The target is a bacterial iron transporter, possibly just one domain of it.

Target sequence: MTVLGDLDPGQRARVQHVRCEPRVRRRLLEMGLLPGTEIEVIRRAPMGDPIEVRLRGYSLSLRHAEAAGVEVSPRSESVRAGRPSTASPLPAE

Starting binder sequence: DPDYEYKEYLKRDKKTGNLYLIVAERKKGEKKERIVAAFRIRLEGNELIHEPISPEDAYKFLQ

Modelled complex:
Amino acid sequence: MTVLGDLDPGQRARVQHVRCEPRVRRRLLEMGLLPGTEIEVIRRAPMGDPIEVRLRGYSLSLRHAEAAGVEVSPRSESVRAGRPSTASPLPAE
Amino acid sequence: DPDYEYKEYLKRDKKTGNLYLIVAERKKGEKKERIVAAFRIRLEGNELIHEPISPEDAYKFLQ
């Protein structure tokens, strides 16, 4: 099982479940984190909180506690420009 | 989620011409569904944008 909070920048995933306290769950669903939604992690703050994700044509910032409650299925093509082996243009990958 | 069923409604508001996507969920074994998310659908150039709106504001479209 993978949660949104475990994803790195550039990874894509599909939301499976939101398993949080009822109030938090309701807020996450209202923000568009619905089962079946495609997401991409854009960045993580240096402290690991917040996590910015893109979905449905807009971005959200999630706290780590919220992202830990969002169960996802990772996509095999989650990295930009298909870069599993081709290093980033910057050699310091 | 195995405990919930989700249903999507696509509705157009004739007054404004706006298109809305409304998502409801119902816990299995319960009778009533509840709107949990809703979006105004807009075209920005060639891109469809799902602009979130309050679920409370969306009930009027499910009459």

All structures and outcomes below were computed rather than measured, so they remain unverified predictions.

## Design 1: p.Val36Phe

Val36, in the minibinder's third strand, rested against target Leu29 and shared a backbone hydrogen bond with target Glu30. Replacing it with phenylalanine gave a large predicted loss, and the starting design was kept. The model could not place the variant reliably. A rigid ring may be too bulky this close to the target's helix.

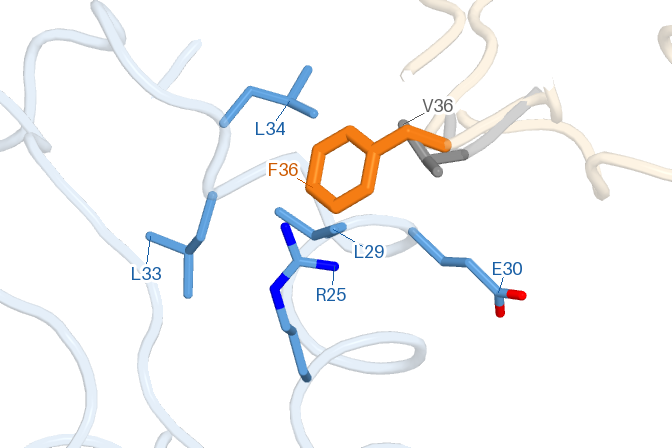
p.Val36Phe near target Leu29, Glu30 and Leu34, with the old side chain gray, the new one orange and target residues blue. Only one of the repeated predictions is pictured each time, with dashes for its possible hydrogen bonds; the text follows the consensus of the predictions, so the two can differ.

## Design 2: p.Asp1Ser + p.Arg34Leu + p.Ile49Val

Binder Asp1, at the N-terminus, touched target His17 and made a hydrogen bond to it involving the backbone. Binder Arg34 (third strand) and Ile49 (fourth strand) had no lasting target contacts. Together the mutations brought a predicted gain, making this the best design so far. The binder's new Ser1 and Leu34 held no stable contacts, and Val49 only grazed target Arg56. These contacts do not explain the gain, and no single mutation can be credited.

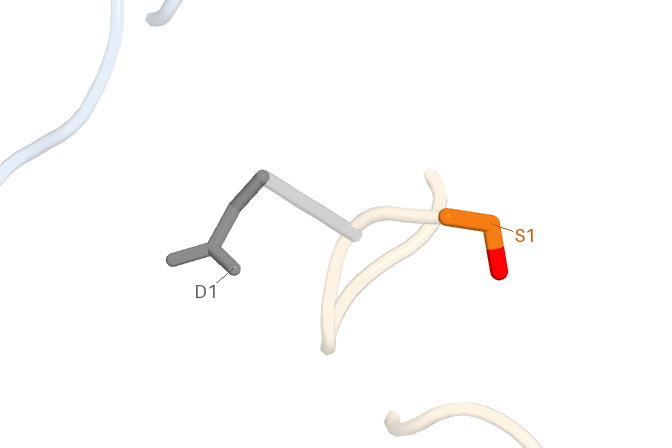
p.Asp1Ser, with no target residue near enough to be drawn.

## Design 3: p.Tyr6Leu

Tyr6, in the binder's first strand, hydrogen-bonded to target Arg25 and lay against target Pro35. A large predicted loss followed, and Design 2 stayed ahead. No dependable binding arrangement emerged. Leucine has neither a hydroxyl for the arginine nor a flat ring for the proline, and either absence could have mattered.

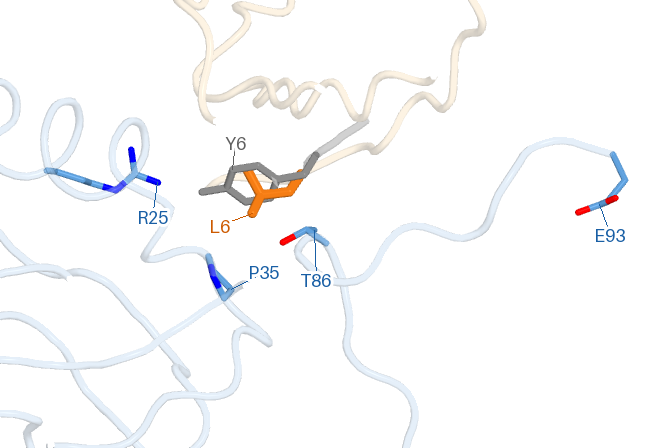
p.Tyr6Leu beside target Arg25 and Pro35.

## Design 4: p.Tyr4Met + p.Glu8Lys + p.Pro55His

In the binder's first strand, Tyr4 leaned on target Arg25, while Glu8 had no regular partner on the target. Pro55, in the binder's helix, touched target Glu30. The combination was dropped after a large predicted loss. Its position on the target was uncertain. Removing the ring beside Arg25, adding positive charge near an arginine-rich surface or losing the rigid proline could each have contributed.

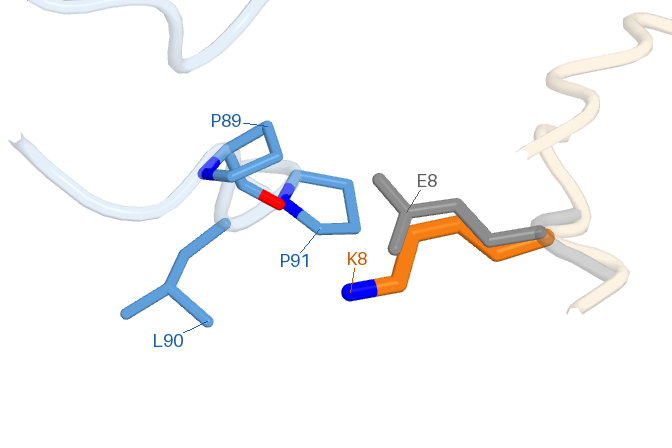
p.Glu8Lys with target Pro89, Leu90 and Pro91.

## Design 5: p.His50Trp

In the best design so far, His50 of the fourth strand lay against target Arg56, and their backbones were hydrogen-bonded. Tryptophan produced a large predicted loss and was not retained. It still touched Arg56, but the backbone bond was gone. The larger ring system may have kept the two main chains from pairing.

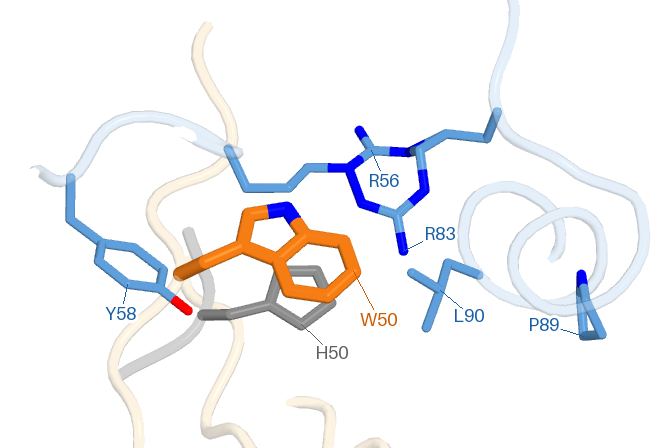
p.His50Trp near target Arg56 and Tyr58.

## Design 6: p.Ala37Gly

Ala37, in the binder's third strand, sat against target Leu34. Removing its methyl group caused a large predicted loss, so alanine stayed. The model found no convincing complex. Glycine both gives up a hydrophobic contact and makes a strand more flexible, and either effect might account for the result.

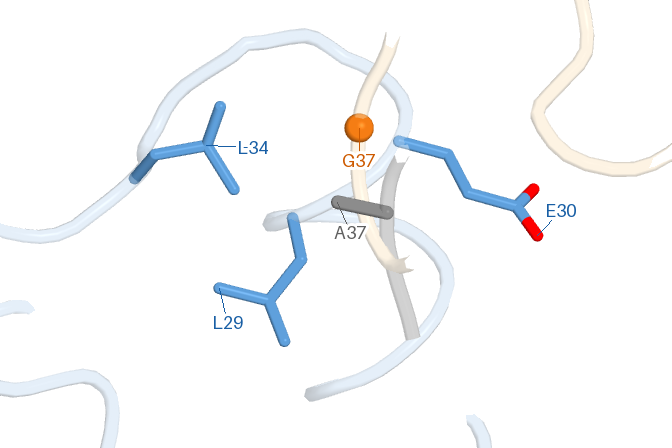
p.Ala37Gly with target Leu29, Glu30 and Leu34.

## Design 7: p.His50Tyr

Binder His50, with its side-chain contact and backbone bond to target Arg56, was next changed to tyrosine. The result was a large predicted loss, leaving Design 2 in place. This time the binder could not be positioned with confidence. As with tryptophan, an aromatic group larger than histidine seemed a poor fit.

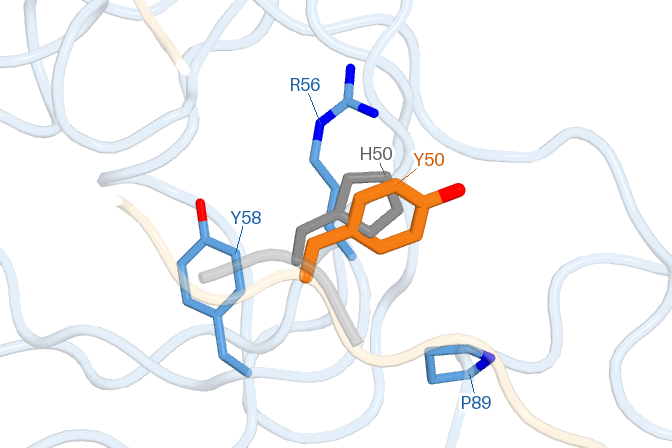
p.His50Tyr beside target Arg56 and Tyr58.

## Design 8: p.Glu5Asp + p.Tyr6Trp + p.Glu47Arg

Binder Glu5 had no persistent target contact, whereas its neighbor Tyr6 engaged target Arg25 and Pro35. Glu47, in the fourth strand, formed a salt bridge with target Arg54. This set came out as a large predicted loss and was discarded. No reliable docking was obtained. Reversing the charge at position 47 would be expected to repel Arg54, and tryptophan lacks the tyrosine hydroxyl, but the effects could not be separated.

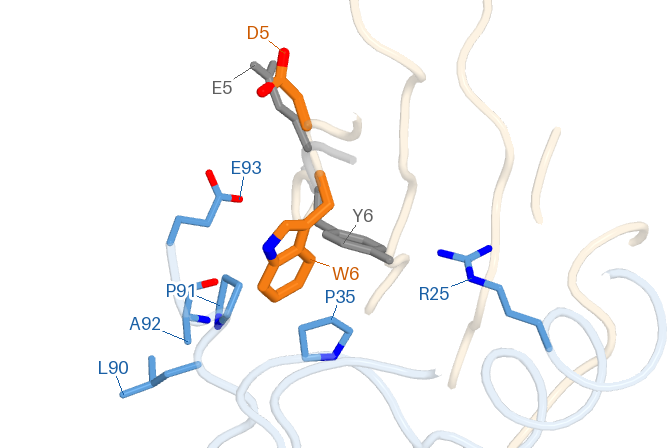
p.Tyr6Trp and p.Glu5Asp, with target Arg25, Pro35 and Leu90 to Glu93.

## Design 9: p.Leu21Phe

Leu21, in the binder's second strand, only brushed target Arg56. With phenylalanine there, the predicted loss was large, and leucine was kept. The complex was left poorly defined. So faint a contact explains little, though the ring may have crowded nearby binder residues.

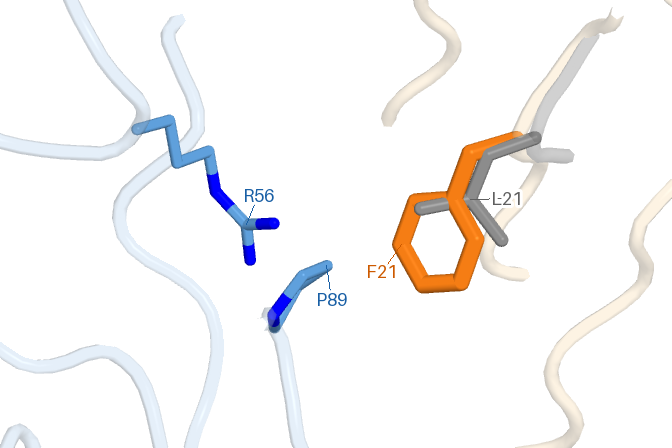
p.Leu21Phe with target Arg56 and Pro89.

## Design 10: p.His50Asp

Aspartate was substituted for binder His50, which rested on target Arg56 and paired with its backbone. A large predicted gain made this the best design so far. Asp50 preserved both interactions and added a salt bridge to Arg56, while the binder shifted on the target. A short acidic side chain probably complements the arginine's charge without obstructing the backbone bond.

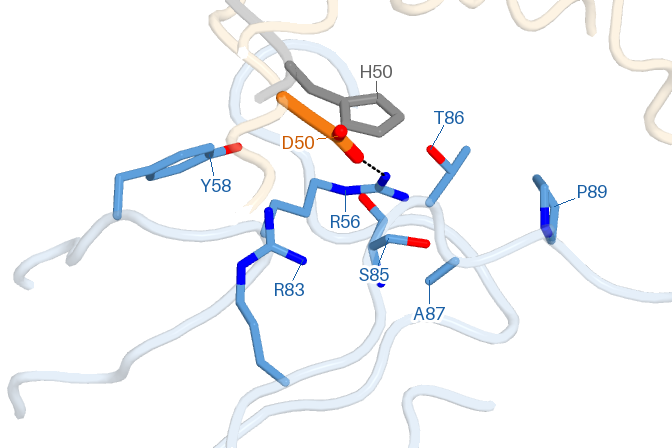
p.His50Asp near target Arg56, Tyr58 and Arg83.

## Design 11: p.Phe39Leu + p.Val49Ala + p.Pro52Met

Phe39, in the binder's third strand, covered target Gly32, Leu34 and Arg56. In the fourth strand, Val49 now lay against target Gly57, and Pro52 against target Tyr58. Changing all three led to a large predicted loss, and Design 10 stood. The model settled on no trustworthy arrangement. Smaller side chains at 39 and 49 may have left gaps, and methionine may fit the tyrosine less well than proline does, but none was tested alone.

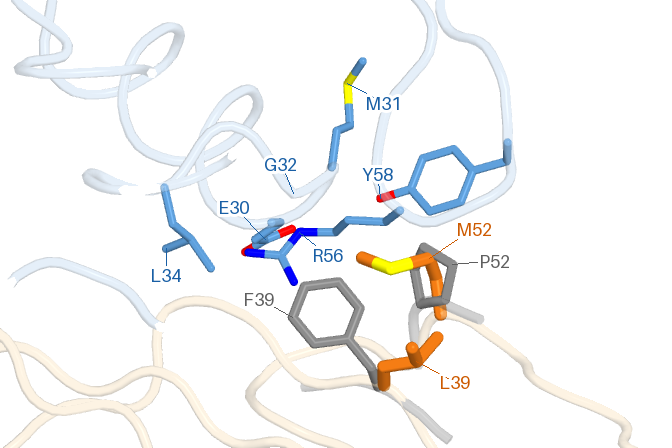
p.Phe39Leu and p.Pro52Met with target Gly32, Leu34, Arg56 and Tyr58.

## Design 12: p.Ile35Leu

Ile35, in the binder's third strand, made no sustained contact with the target. The switch to leucine yielded a predicted gain and was carried forward, so Design 12 became the best design so far. Leu35 just reached target Arg26. That light touch hardly accounts for the gain, whose cause remained unclear.

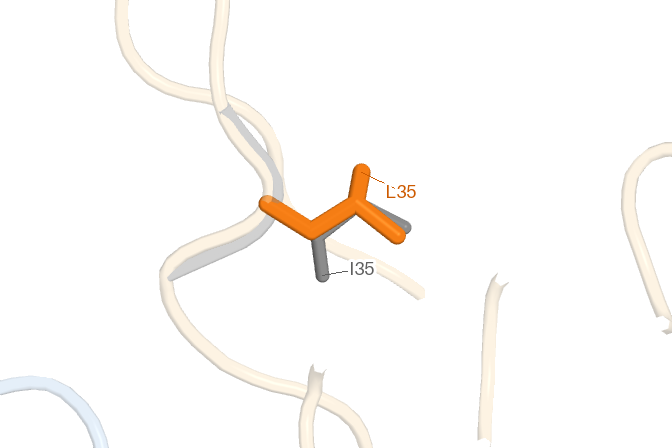
p.Ile35Leu, with no target residue within drawing range.

## Design 13: p.Tyr4Arg

Binder Tyr4 lay alongside target Arg25 in the first strand's part of the interface. Arginine in its place meant a large predicted loss, and tyrosine was retained. The variant had no well-supported position on the target. The mutation removed a ring that can lie flat against an arginine and probably introduced charge repulsion as well.

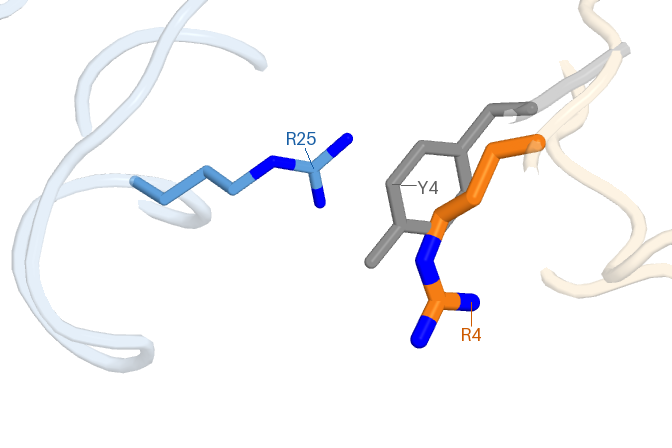
p.Tyr4Arg beside target Arg25.

## Design 14: p.Pro2Glu

Pro2, in the binder's N-terminal loop, had no consistent target contact. Glutamate left the prediction essentially unchanged, and Design 12 remained the best design so far. Glu2 did touch target His17 and form a salt bridge with target Arg19. Such contacts may be worth little on a flexible, exposed end, where water competes for the charges.

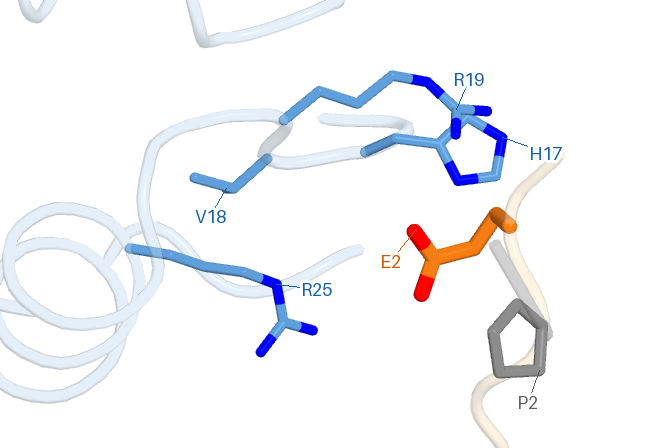
p.Pro2Glu with target His17, Arg19 and Arg25.

## Design 15: p.Asp50Arg

Binder Asp50 held target Arg56 through a salt bridge, close contact and a backbone hydrogen bond. Reversing its charge resulted in a large predicted loss, so aspartate stayed. Arg50 merely skimmed target Arg56 and Tyr58, and binder Phe39 also lost touch with Arg56. Binder Val36 regained its backbone bond to target Glu30, which did not compensate. Repulsion between the arginines likely loosened this side of the interface.

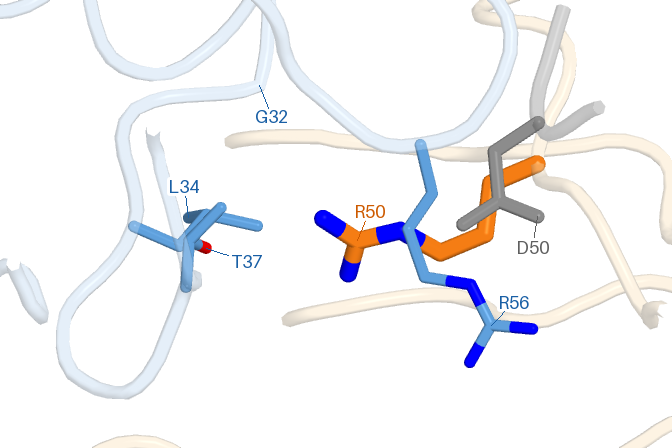
p.Asp50Arg with target Gly32, Leu34, Thr37 and Arg56.

## Design 16: p.Asp50Phe

Phenylalanine was then tried in place of binder Asp50, the charged and backbone partner of target Arg56. The predicted loss was large, and the mutation was set aside. The binder shifted, and Phe50 lay against Gly82, Arg83 and Pro84 near the target's C-terminus instead of Arg56. Together with the tryptophan, tyrosine and arginine variants, this suggested that the position suits a compact side chain, preferably an acidic one.

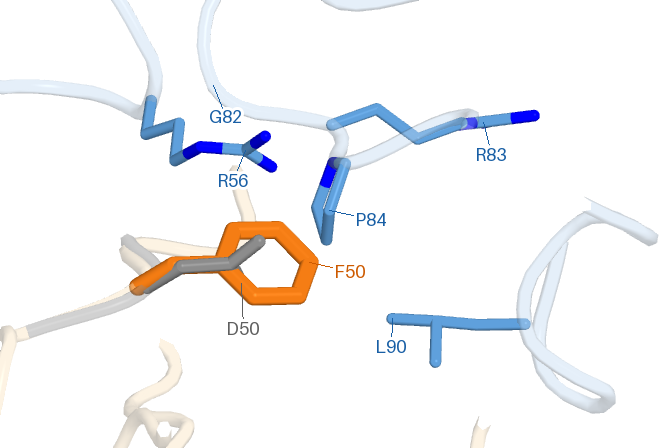
p.Asp50Phe with target Arg56, Gly82, Arg83 and Pro84.

## Design 17: p.Ser1His + p.Tyr4Glu + p.Pro55Leu

By now, binder Ser1 grazed target Arg19, while Tyr4 still leaned on target Arg25 and Pro55 on target Glu30. The three mutations amounted to a large predicted loss, and none was kept. His1 and Leu55 maintained their predecessors' contacts, and Glu4 formed salt bridges with target Arg19 and Arg25. However, binder Lys27 came close to the like-charged Arg25. That repulsion, or the loss of the tyrosine ring or proline, may have outweighed the new charge pairs.

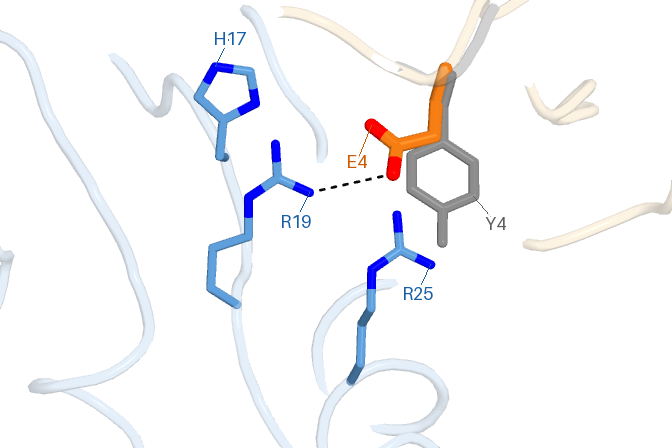
p.Tyr4Glu near target His17, Arg19 and Arg25.

## Design 18: p.Leu35Tyr + p.Val36Lys + p.Pro52Trp

Binder Leu35 lightly touched target Arg26, and Val36 had only glancing contact with target Arg26, Leu29, Glu30 and Leu34. Binder Pro52 rested on target Tyr58. A large predicted loss left the best design so far unchanged. The model could not dock this variant with any certainty. Each new side chain was larger, and the lysine brought positive charge near Arg26, so crowding or repulsion was plausible, though neither was isolated.

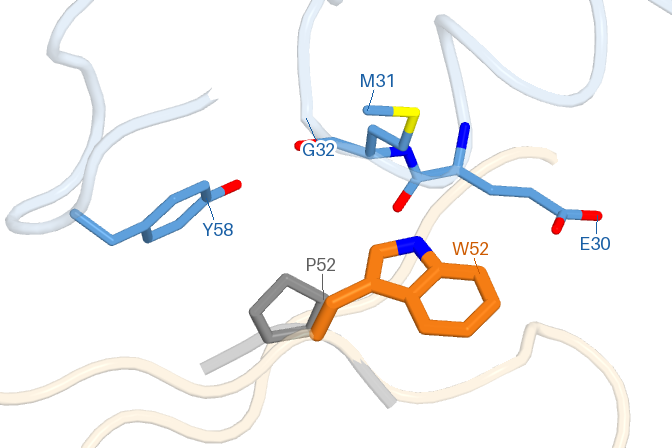
p.Pro52Trp with target Glu30, Met31, Gly32 and Tyr58.

## Design 19: p.Ala37Tyr

Binder Ala37, whose methyl group met target Leu34, was enlarged to tyrosine. This registered a large predicted loss, and alanine was kept. No credible binding arrangement was found. Since glycine had also fared poorly, the site probably needs a small hydrophobic group and lacks room for a ring.

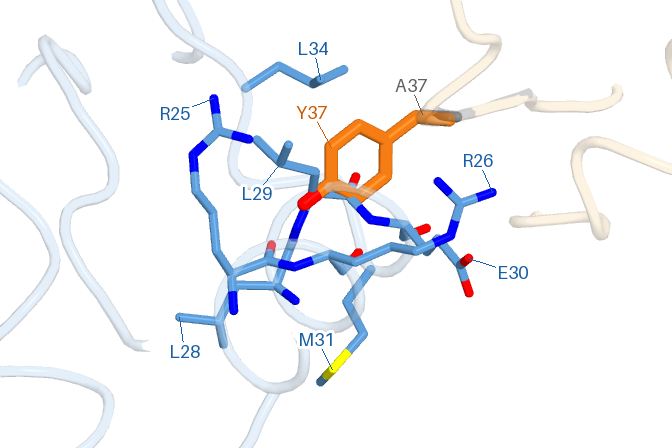
p.Ala37Tyr among target Arg25, Leu29, Glu30 and Leu34.

## The overall best design

Design 12 was the best overall, carrying p.Asp1Ser + p.Arg34Leu + p.Ile35Leu + p.Ile49Val + p.His50Asp. It showed a large predicted gain over the start, and its interface was modelled with confidence.

Final binder sequence: SPDYEYKEYLKRDKKTGNLYLIVAERKKGEKKELLVAAFRIRLEGNELVDEPISPEDAYKFLQ

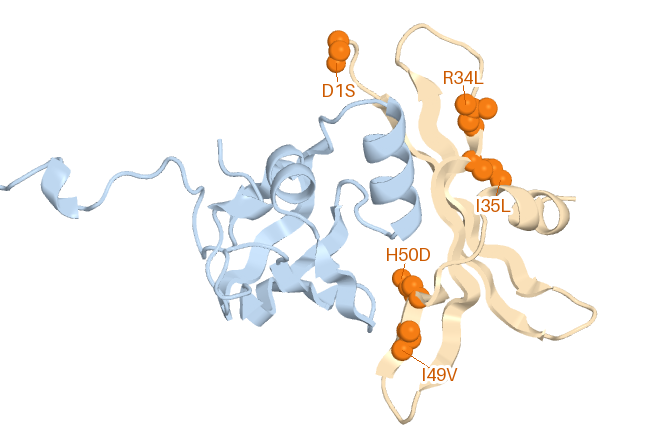
The final complex, with the target pale blue, the binder pale orange and side chains that differ from the start as orange spheres.

## What the predictions favor

The predictions favored a binder whose strands cover the hydrophobic patch at target Leu34 and engage the arginines on either side. Opposite target Arg56, the preferred residue at binder position 50 was aspartate, combining a salt bridge with backbone pairing. Opposite target Arg25, the best design kept Tyr4 for ring contact, Glu25 for a salt bridge and Tyr6 for a hydrogen bond, with Tyr6 also resting on target Pro35.

Over target Leu34, the model favored the small Ala37, accompanied by binder Val23 and Phe39. Compact binder residues completed the interface: Val49 against target Gly57, Pro52 against Tyr58 and Pro55 against Glu30. The evidence for these three and Phe39 was weaker, since they changed only in combinations, and Val23 and Glu25 were never varied. Leucine was preferred to isoleucine at binder position 35, for unclear reasons.

The predictions argued against large aromatics at binder positions 21, 36, 37 and 50, glycine at 37, leucine at 6, and arginine at 4 or 50, where it faces a target arginine. Extra salt bridges were not enough in themselves, and the one added at the binder's N-terminal loop brought no predicted gain.